# Fitting a minibinder to a Deinococcus nucleoside deaminase

How does a small helical protein cover a greasy surface without stranding the polar groups scattered across it? This site on a Deinococcus nucleoside deaminase mixes aromatic and aliphatic side chains with charged ones. The former generally benefit from burial, while the latter need partners to replace any water they lose.

Target sequence: MTWADLSPGWQAAWAQSWEAYQTGNIPVGAAIVDPAGAVLAVGRNRTREARQVQGVISGHDLAHAEVNALLALPELPHEVTQTLTLLTTVEPCPQCAGTLVMGPVRRLSYAAADPWAGSADLLRDHPYMSLKMEAVSRGPEEVSRAAATL

The starting minibinder, 91 residues long: SLREDVREVIERMMEFARKYFTPEQAEHLEEAEEELLNSENDLEYLMGLLFFLYLFMMMLEDLRRYGGPSDFDAEEIFRDFMDELIEIAER

Modelled complex:
């Protein structure tokens, strides 16, 4: 698998993770994509930079990649948002799992499983949270399928 | 080699982790290190490296918040390791 084999969404998510790293933040990146693979929003960890709470969250313990991607998503009709997928480079923590459940995006794909803080099991197994999610999967194995159709 | 230089930084990070993190935390980092070293291509290697750094930073932040007084500055420790890794990647 090469960079070019990654979907635009995964490229955006990994580019956000790289930018977080380059700016001294925790290296996590996220992207929100539609069924055609178009990138509608991106977000990265911003916990270690100057504080901001307008448009994005930064300089704050809550300033996670998934939260910032969701905050960057414009207001869209329900019939659109229910089709979207959030891609993230690391398994969401408890905060981000809860943020996804209460937000408009119903599909999640994450790359690295996180044995320390990862909480994707809540999205699969918790009685309330699992009702809100249409799909929880691992990527970028979906990228391999997409590359094969090229 | 570039990967050898990265491995040396990672090993020093693991020495820190074994000394200051809990055994469970260090074990998670060792597993992430193993996956990184067993990567099959450069993209997997980069993904593995970013994940190892993610775990290290999360655990270092927990230590900073809950570990009590120490003779090190967690932010400085992270920055020093990251600066070395960024310098290597730019070569």
């Amino acid at each position: 698998m090469t960079w070019a084999d990654l979907s635009p969404g995964w490229q955006a998510a990994w580019a956000q993770s790289w930018e977080a790293y380059q700016t001294g933040n925790i290296p996590v990146g996220a992207a929100i994509v539609d069924p055609a693979g178009a990138v509608l929003a991106v977000g990265r960890n911003r916990t270690r930079e100057a504080r901001q709470v307008q448009g994005v969250i930064s300089g704050h313990d809550l300033a996670h990649a998934e939260v910032n991607a969701l905050l960057a998503l414009p207001e869209l009709p329900h019939e659109v948002t229910q089709t979207l997928t959030l891609l993230t480079t690391v398994e969401p923590c408890p905060q981000c799992a809860g943020t996804l459940v209460m937000g408009p995006v119903r599909r999640l794909s994450y790359a690295a499983a996180d044995p320390w803080a990862g909480s994707a099991d809540l999205l699969r197994d918790h009685p309330y949270m699992s009702l809100k999610m249409e799909a929880v999967s691992r990527g970028p194995e979906e990228v391999s399928r997409a590359a094969a159709t090229l | 080699s570039l990967r050898e230089d990265v491995r040396e930084v990672i090993e020093r990070m693991m020495e820190f982790a074994r000394k200051y993190f809990t055994p469970e935390q260090a074990e998670h980092l060792e597993e992430a290190e193993e996956e990184l070293l067993n990567s099959e291509n450069d993209l997997e290697y980069l993904m593995g490296l970013l994940f190892f750094l993610y775990l290290f930073m999360m655990m270092l932040e927990d230590l900073r918040r809950y570990g009590g007084p120490s003779d090190f500055d967690a932010e400085e420790i992270f920055r020093d390791f990251m600066d070395e890794l960024i310098e290597i990647a730019e070569r």

All structures here are predictions, and changes in binding come from a model's scoring of them, not from measurement. Each round modifies the working design, meaning the best one so far.

1. Arg65Tyr and Ile86Leu rank about level with the starting design. Binder position 65, on helix 3, gives up its salt bridge to target Asp61, and the tyrosine finds no lasting partner. On helix 4, Leu86 keeps the contacts with target Tyr21 and adds Gln22. Loss and gain may cancel, and neither substitution is kept.

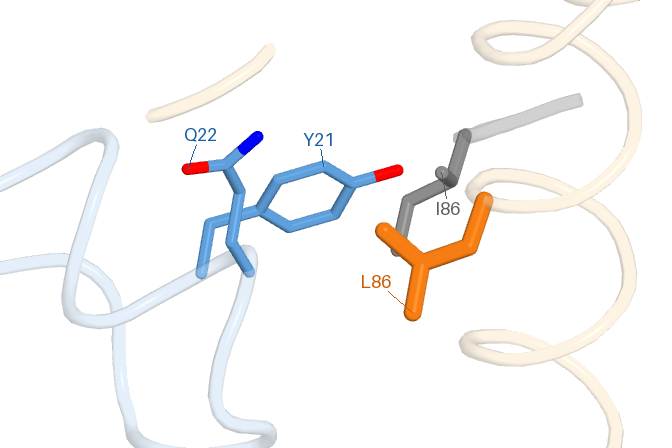
Ile86Leu beside target Tyr21 and Gln22, with the old side chain gray, the new one orange and target residues blue. These views use one predicted model apiece and draw its polar contacts as dashes; a bond that most other predictions lack is treated as absent in the text.

2. His28Leu with Leu85Ile leaves predicted binding essentially unchanged. On helix 2, Leu28 touches target Trp116 as well as the histidine's partner, Pro115. On helix 4, Ile85 rests against target Tyr21, which leucine only grazed, and makes a backbone hydrogen bond to it. The extra contacts bring no evident benefit, so the starting design stays.

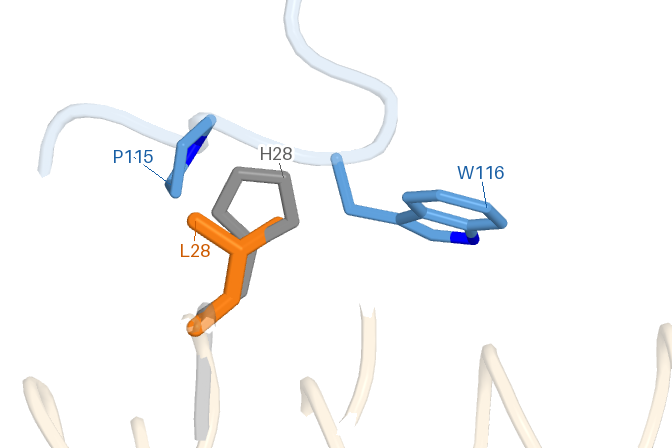
His28Leu near target Pro115 and Trp116.

3. Leu46Phe and Leu85Ile are predicted to strengthen binding. On helix 3, Leu46 reached only target Trp18, whereas phenylalanine spans Trp3, Trp14 and Trp18. Ile85 again meets target Tyr21. A broad nonpolar ring plausibly suits this tryptophan cluster, and round 2 points toward Phe46 as the main contributor, though it is never tested alone. Both substitutions enter the working design.

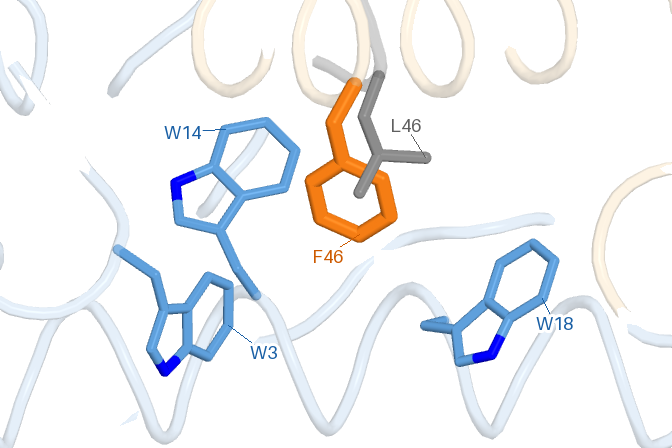
Leu46Phe with target Trp3, Trp14 and Trp18.

4. With Leu53Phe and Met57Asn, both on helix 3, the variant ranks lower and is dropped. Phe53 retains leucine's partner, target Tyr21. Asn57 hydrogen-bonds to target Arg48 and still touches Ile26, but loses methionine's reach to Tyr21 and Pro27. Binder Glu75 also loses its salt bridge to that arginine. The new hydrogen bond may not repay these losses.

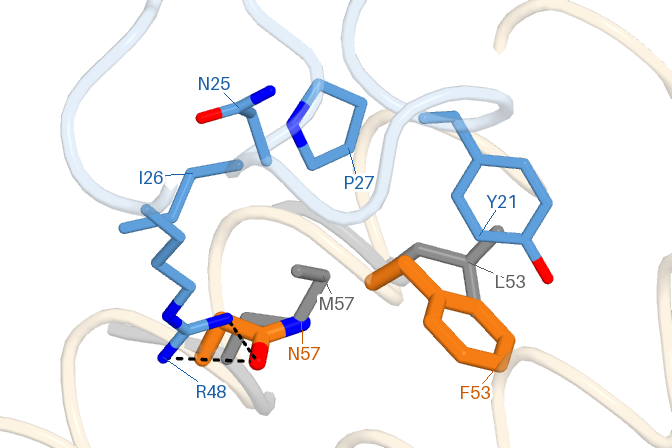
Met57Asn and Leu53Phe among target Tyr21, Asn25, Ile26, Pro27 and Arg48.

5. Phe51Leu plus Ala89Val is roughly equivalent to the working design by the score. Phe51, on helix 3, covers target Val90, Ala112, Ala113 and Asp114, while leucine reaches only Ala112. Val89 stays against target Trp18, and binder Glu90 gains a hydrogen bond to target Gln22. That may offset the lost coverage, but the pair is not adopted.

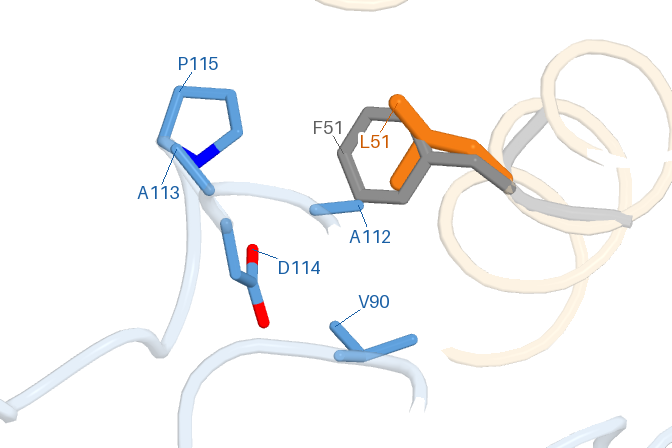
Phe51Leu beside target Val90 and the stretch from Ala112 to Pro115.

6. Phe46Tyr and Arg65Lys are predicted to weaken binding and are set aside. Tyr46 keeps the target's tryptophan cluster and adds a hydrogen bond to the backbone of Trp14, while Lys65 preserves the salt bridge with target Asp61. These contacts do not explain the decline. Burying a hydroxyl may cost more than its hydrogen bond returns.

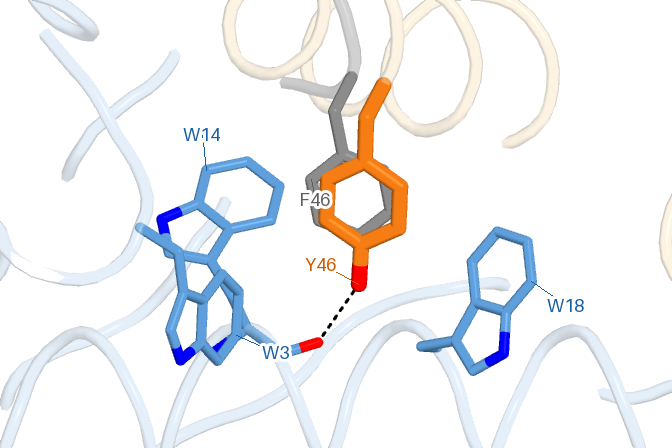
Phe46Tyr among target Trp3, Trp14 and Trp18.

7. Leu53Arg combined with Asp62Leu ranks far lower. Arg53 lies against target Tyr21 and now Pro27, bringing a charge into largely nonpolar surroundings. Further along helix 3, Leu62 touches target Trp116 but cannot accept the hydrogen bond that aspartate did. Either mismatch could be costly, and both substitutions are discarded.

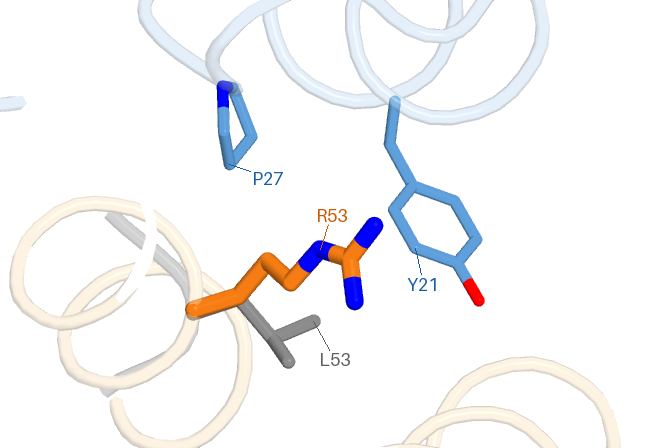
Leu53Arg next to target Tyr21 and Pro27.

8. The variant carrying Asn41Arg and Ala89Pro is inferior by the score and goes no further. Binder loop position 41 only brushes target Met1 with either side chain. Pro89 loses alanine's contact with target Trp18 and, lacking a backbone amide hydrogen, may also disturb the end of helix 4.

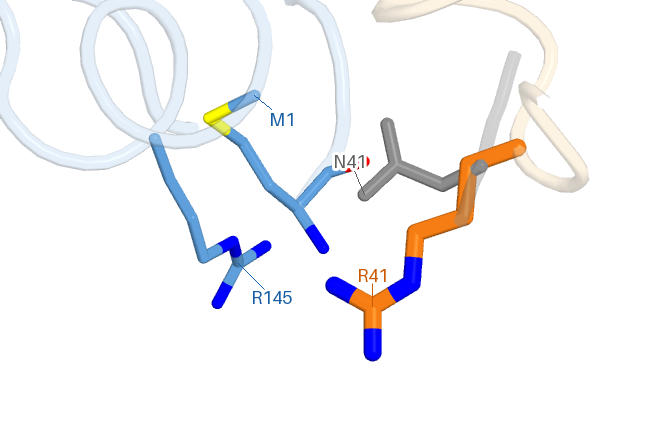
Asn41Arg with target Met1 and Arg145.

9. Tyr54His and Phe78Ala make little difference to the ranking. On helix 3, His54 keeps tyrosine's hydrogen bond to target Asp114 and its contacts with Ile26, Val28 and Val90, suggesting that another polar ring can serve here. On helix 4, Ala78 largely lets go of target Arg48, and binder Glu75 loses its salt bridge there, without a clear net penalty. The working design stands.

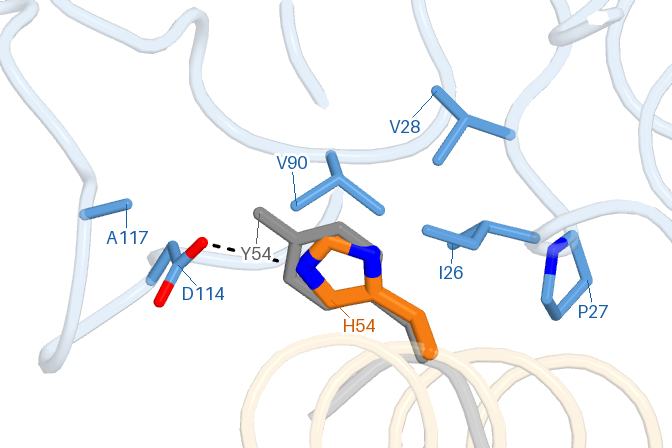
Tyr54His amid target Ile26, Pro27, Val28, Val90, Asp114 and Ala117.

10. Together, His28Phe and Leu55Ile rank lower. Phe28 extends from target Pro115 to Trp116, while Ile55 on helix 3 remains marginal to the interface. Binder Asp62 loses its hydrogen bond to target Trp116, as in round 7. That loss, or a beta-branched residue within the helix, could outweigh the added contact. Neither change is retained.

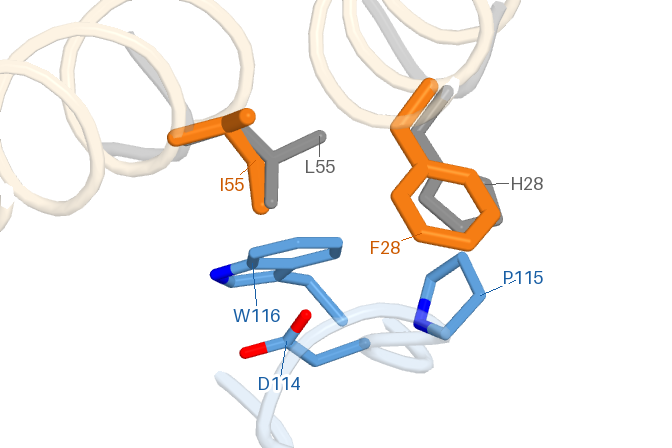
His28Phe and Leu55Ile near target Asp114, Pro115 and Trp116.

11. Leu43Met with Tyr54Arg is predicted to weaken binding greatly. Met43, early in helix 3, touches more of the target's N-terminal segment than leucine did. Arg54 replaces the hydrogen bond to target Asp114 with a salt bridge. Both look like gains, but the new charge sits among target Ile26, Val28 and Val90, where shedding water is probably expensive. The pair is rejected.

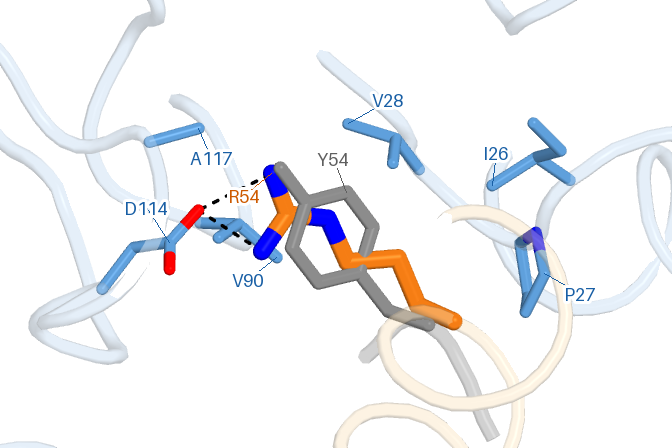
Tyr54Arg with target Ile26, Pro27, Val28, Val90, Asp114 and Ala117.

12. Phe46Tyr, this time alongside Arg65Gln, is inferior by the score. Tyr46 again hydrogen-bonds to the backbone of target Trp14 but loses Trp3, and neutral Gln65 forfeits the salt bridge to target Asp61. Both tyrosine variants fall behind, casting suspicion on the hydroxyl, although both also replace Arg65. The binder keeps Phe46 and Arg65.

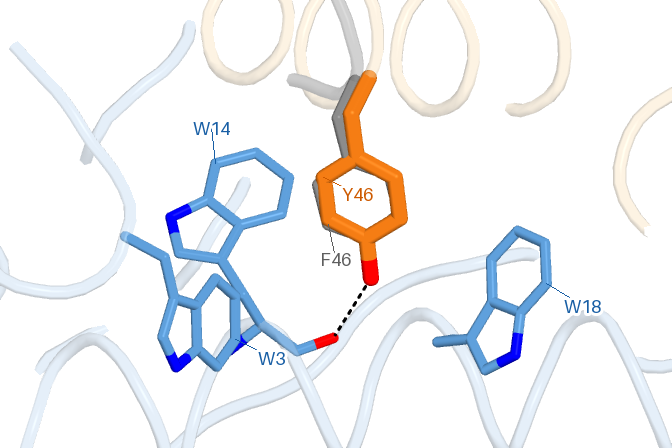
Phe46Tyr beside target Trp3, Trp14 and Trp18.

13. After Leu53Trp and Glu75Tyr, the design ranks much lower. Trp53 keeps target Tyr21 and adds Pro27, but binder Met57 loses both, as though displaced by the larger ring. On helix 4, Tyr75 abandons the salt bridge to target Arg48 and gains no stable contact. Crowding and lost charge pairing may both contribute, and the variant is dropped.

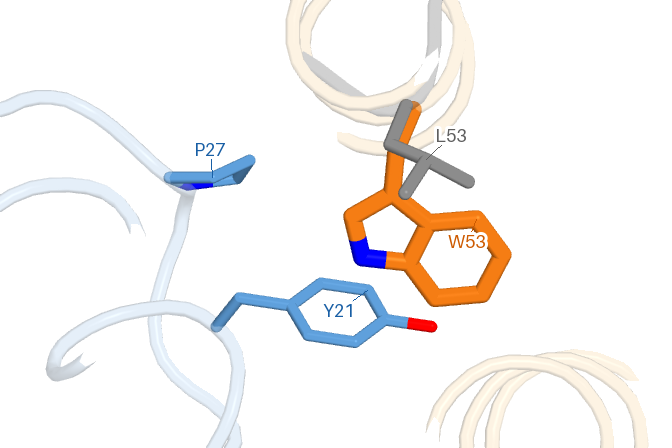
Leu53Trp alongside target Tyr21 and Pro27.

14. Met59Ile and Glu61Thr, both on helix 3, are predicted to weaken binding and are left out. Ile59 contacts target Trp116 as methionine did. Thr61 removes a negative charge near target Asp61 and just skims Ile26. The contacts offer no clear cause, though both new residues are beta-branched and generally less comfortable in helices.

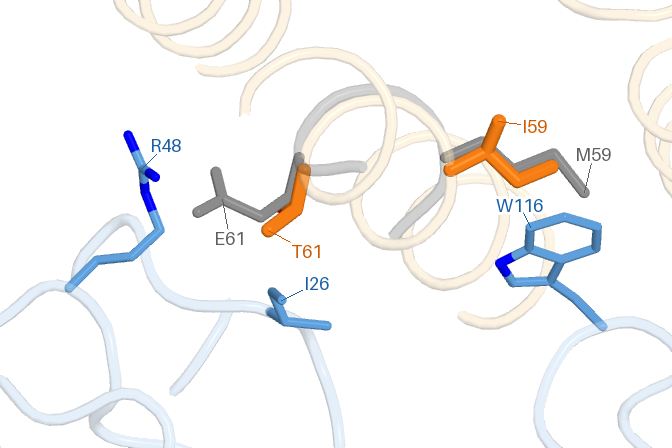
Met59Ile and Glu61Thr with target Ile26, Arg48 and Trp116.

15. Met59Leu paired with Met82Arg is superior by the score. Leu59 maintains the contact with target Trp116 using a side chain well suited to helices. On helix 4, Arg82 preserves methionine's packing against target Tyr21 and Gly24 and adds a hydrogen bond to the backbone of Gln22. Its nonpolar stem and polar tip seem to fit this spot, although the two substitutions' effects cannot be separated. Both join the working design.

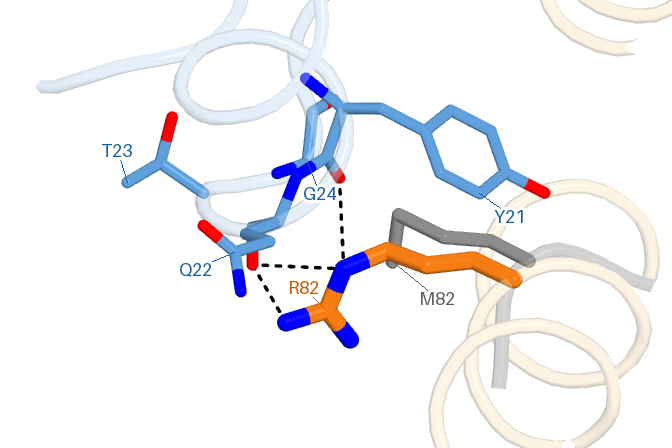
Met82Arg beside target Tyr21, Gln22, Thr23 and Gly24.

16. Leu43Pro and Glu75Asp rank about even with the updated working design. Pro43 keeps target Met1 and Thr2 and trades Leu6 for Trp3, perhaps tolerated because it lies near the start of its helix. The shorter Asp75 still forms the salt bridge to target Arg48. Neither is carried forward.

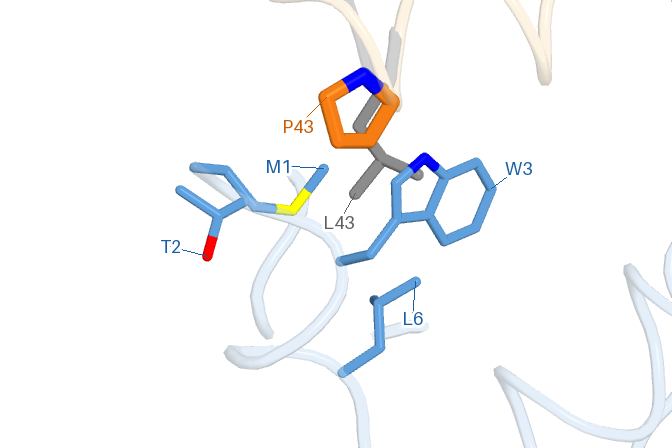
Leu43Pro near target Met1, Thr2, Trp3 and Leu6.

The best design overall comes from round 15. It carries Leu46Phe, Met59Leu, Met82Arg and Leu85Ile, ranks far higher than the start, and has a confidently predicted interface.

Final sequence: SLREDVREVIERMMEFARKYFTPEQAEHLEEAEEELLNSENDLEYFMGLLFFLYLFMMLLEDLRRYGGPSDFDAEEIFRDFRDEIIEIAER

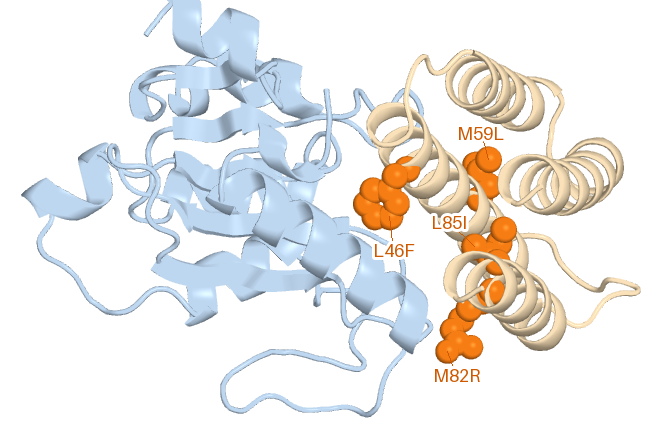
The final complex, with the target pale blue, the binder pale orange and side chains that differ from the start as orange spheres.

The predictions favor a largely nonpolar face on binder helix 3. Phe46 and Leu50 meet the target's tryptophan cluster, Leu53 and Met57 lie against target Tyr21, and Leu59 meets target Trp116. Binder position 54 suits a polar ring, tyrosine or apparently histidine, that can hydrogen-bond to target Asp114 among nonpolar neighbors.

Helix 4 adds Arg82, Ile85 and Ile86 around target Tyr21, with the arginine also bonding to the target backbone. The favored design retains polar pairings from binder Asp62, Arg65 and Glu75 to target Trp116, Asp61 and Arg48 respectively, although each salt bridge disappears in a variant that holds its rank.

Because the substitutions come in pairs, what to avoid is an inference. The predictions argue against arginine at binder positions 53 and 54, bulky rings at 53, a hydroxyl at 46, a short polar residue at 57, proline at 89, new beta-branched residues in helix 3, and loss of the Asp62 hydrogen bond. They favor side chains matched to their surroundings over those that merely add contacts.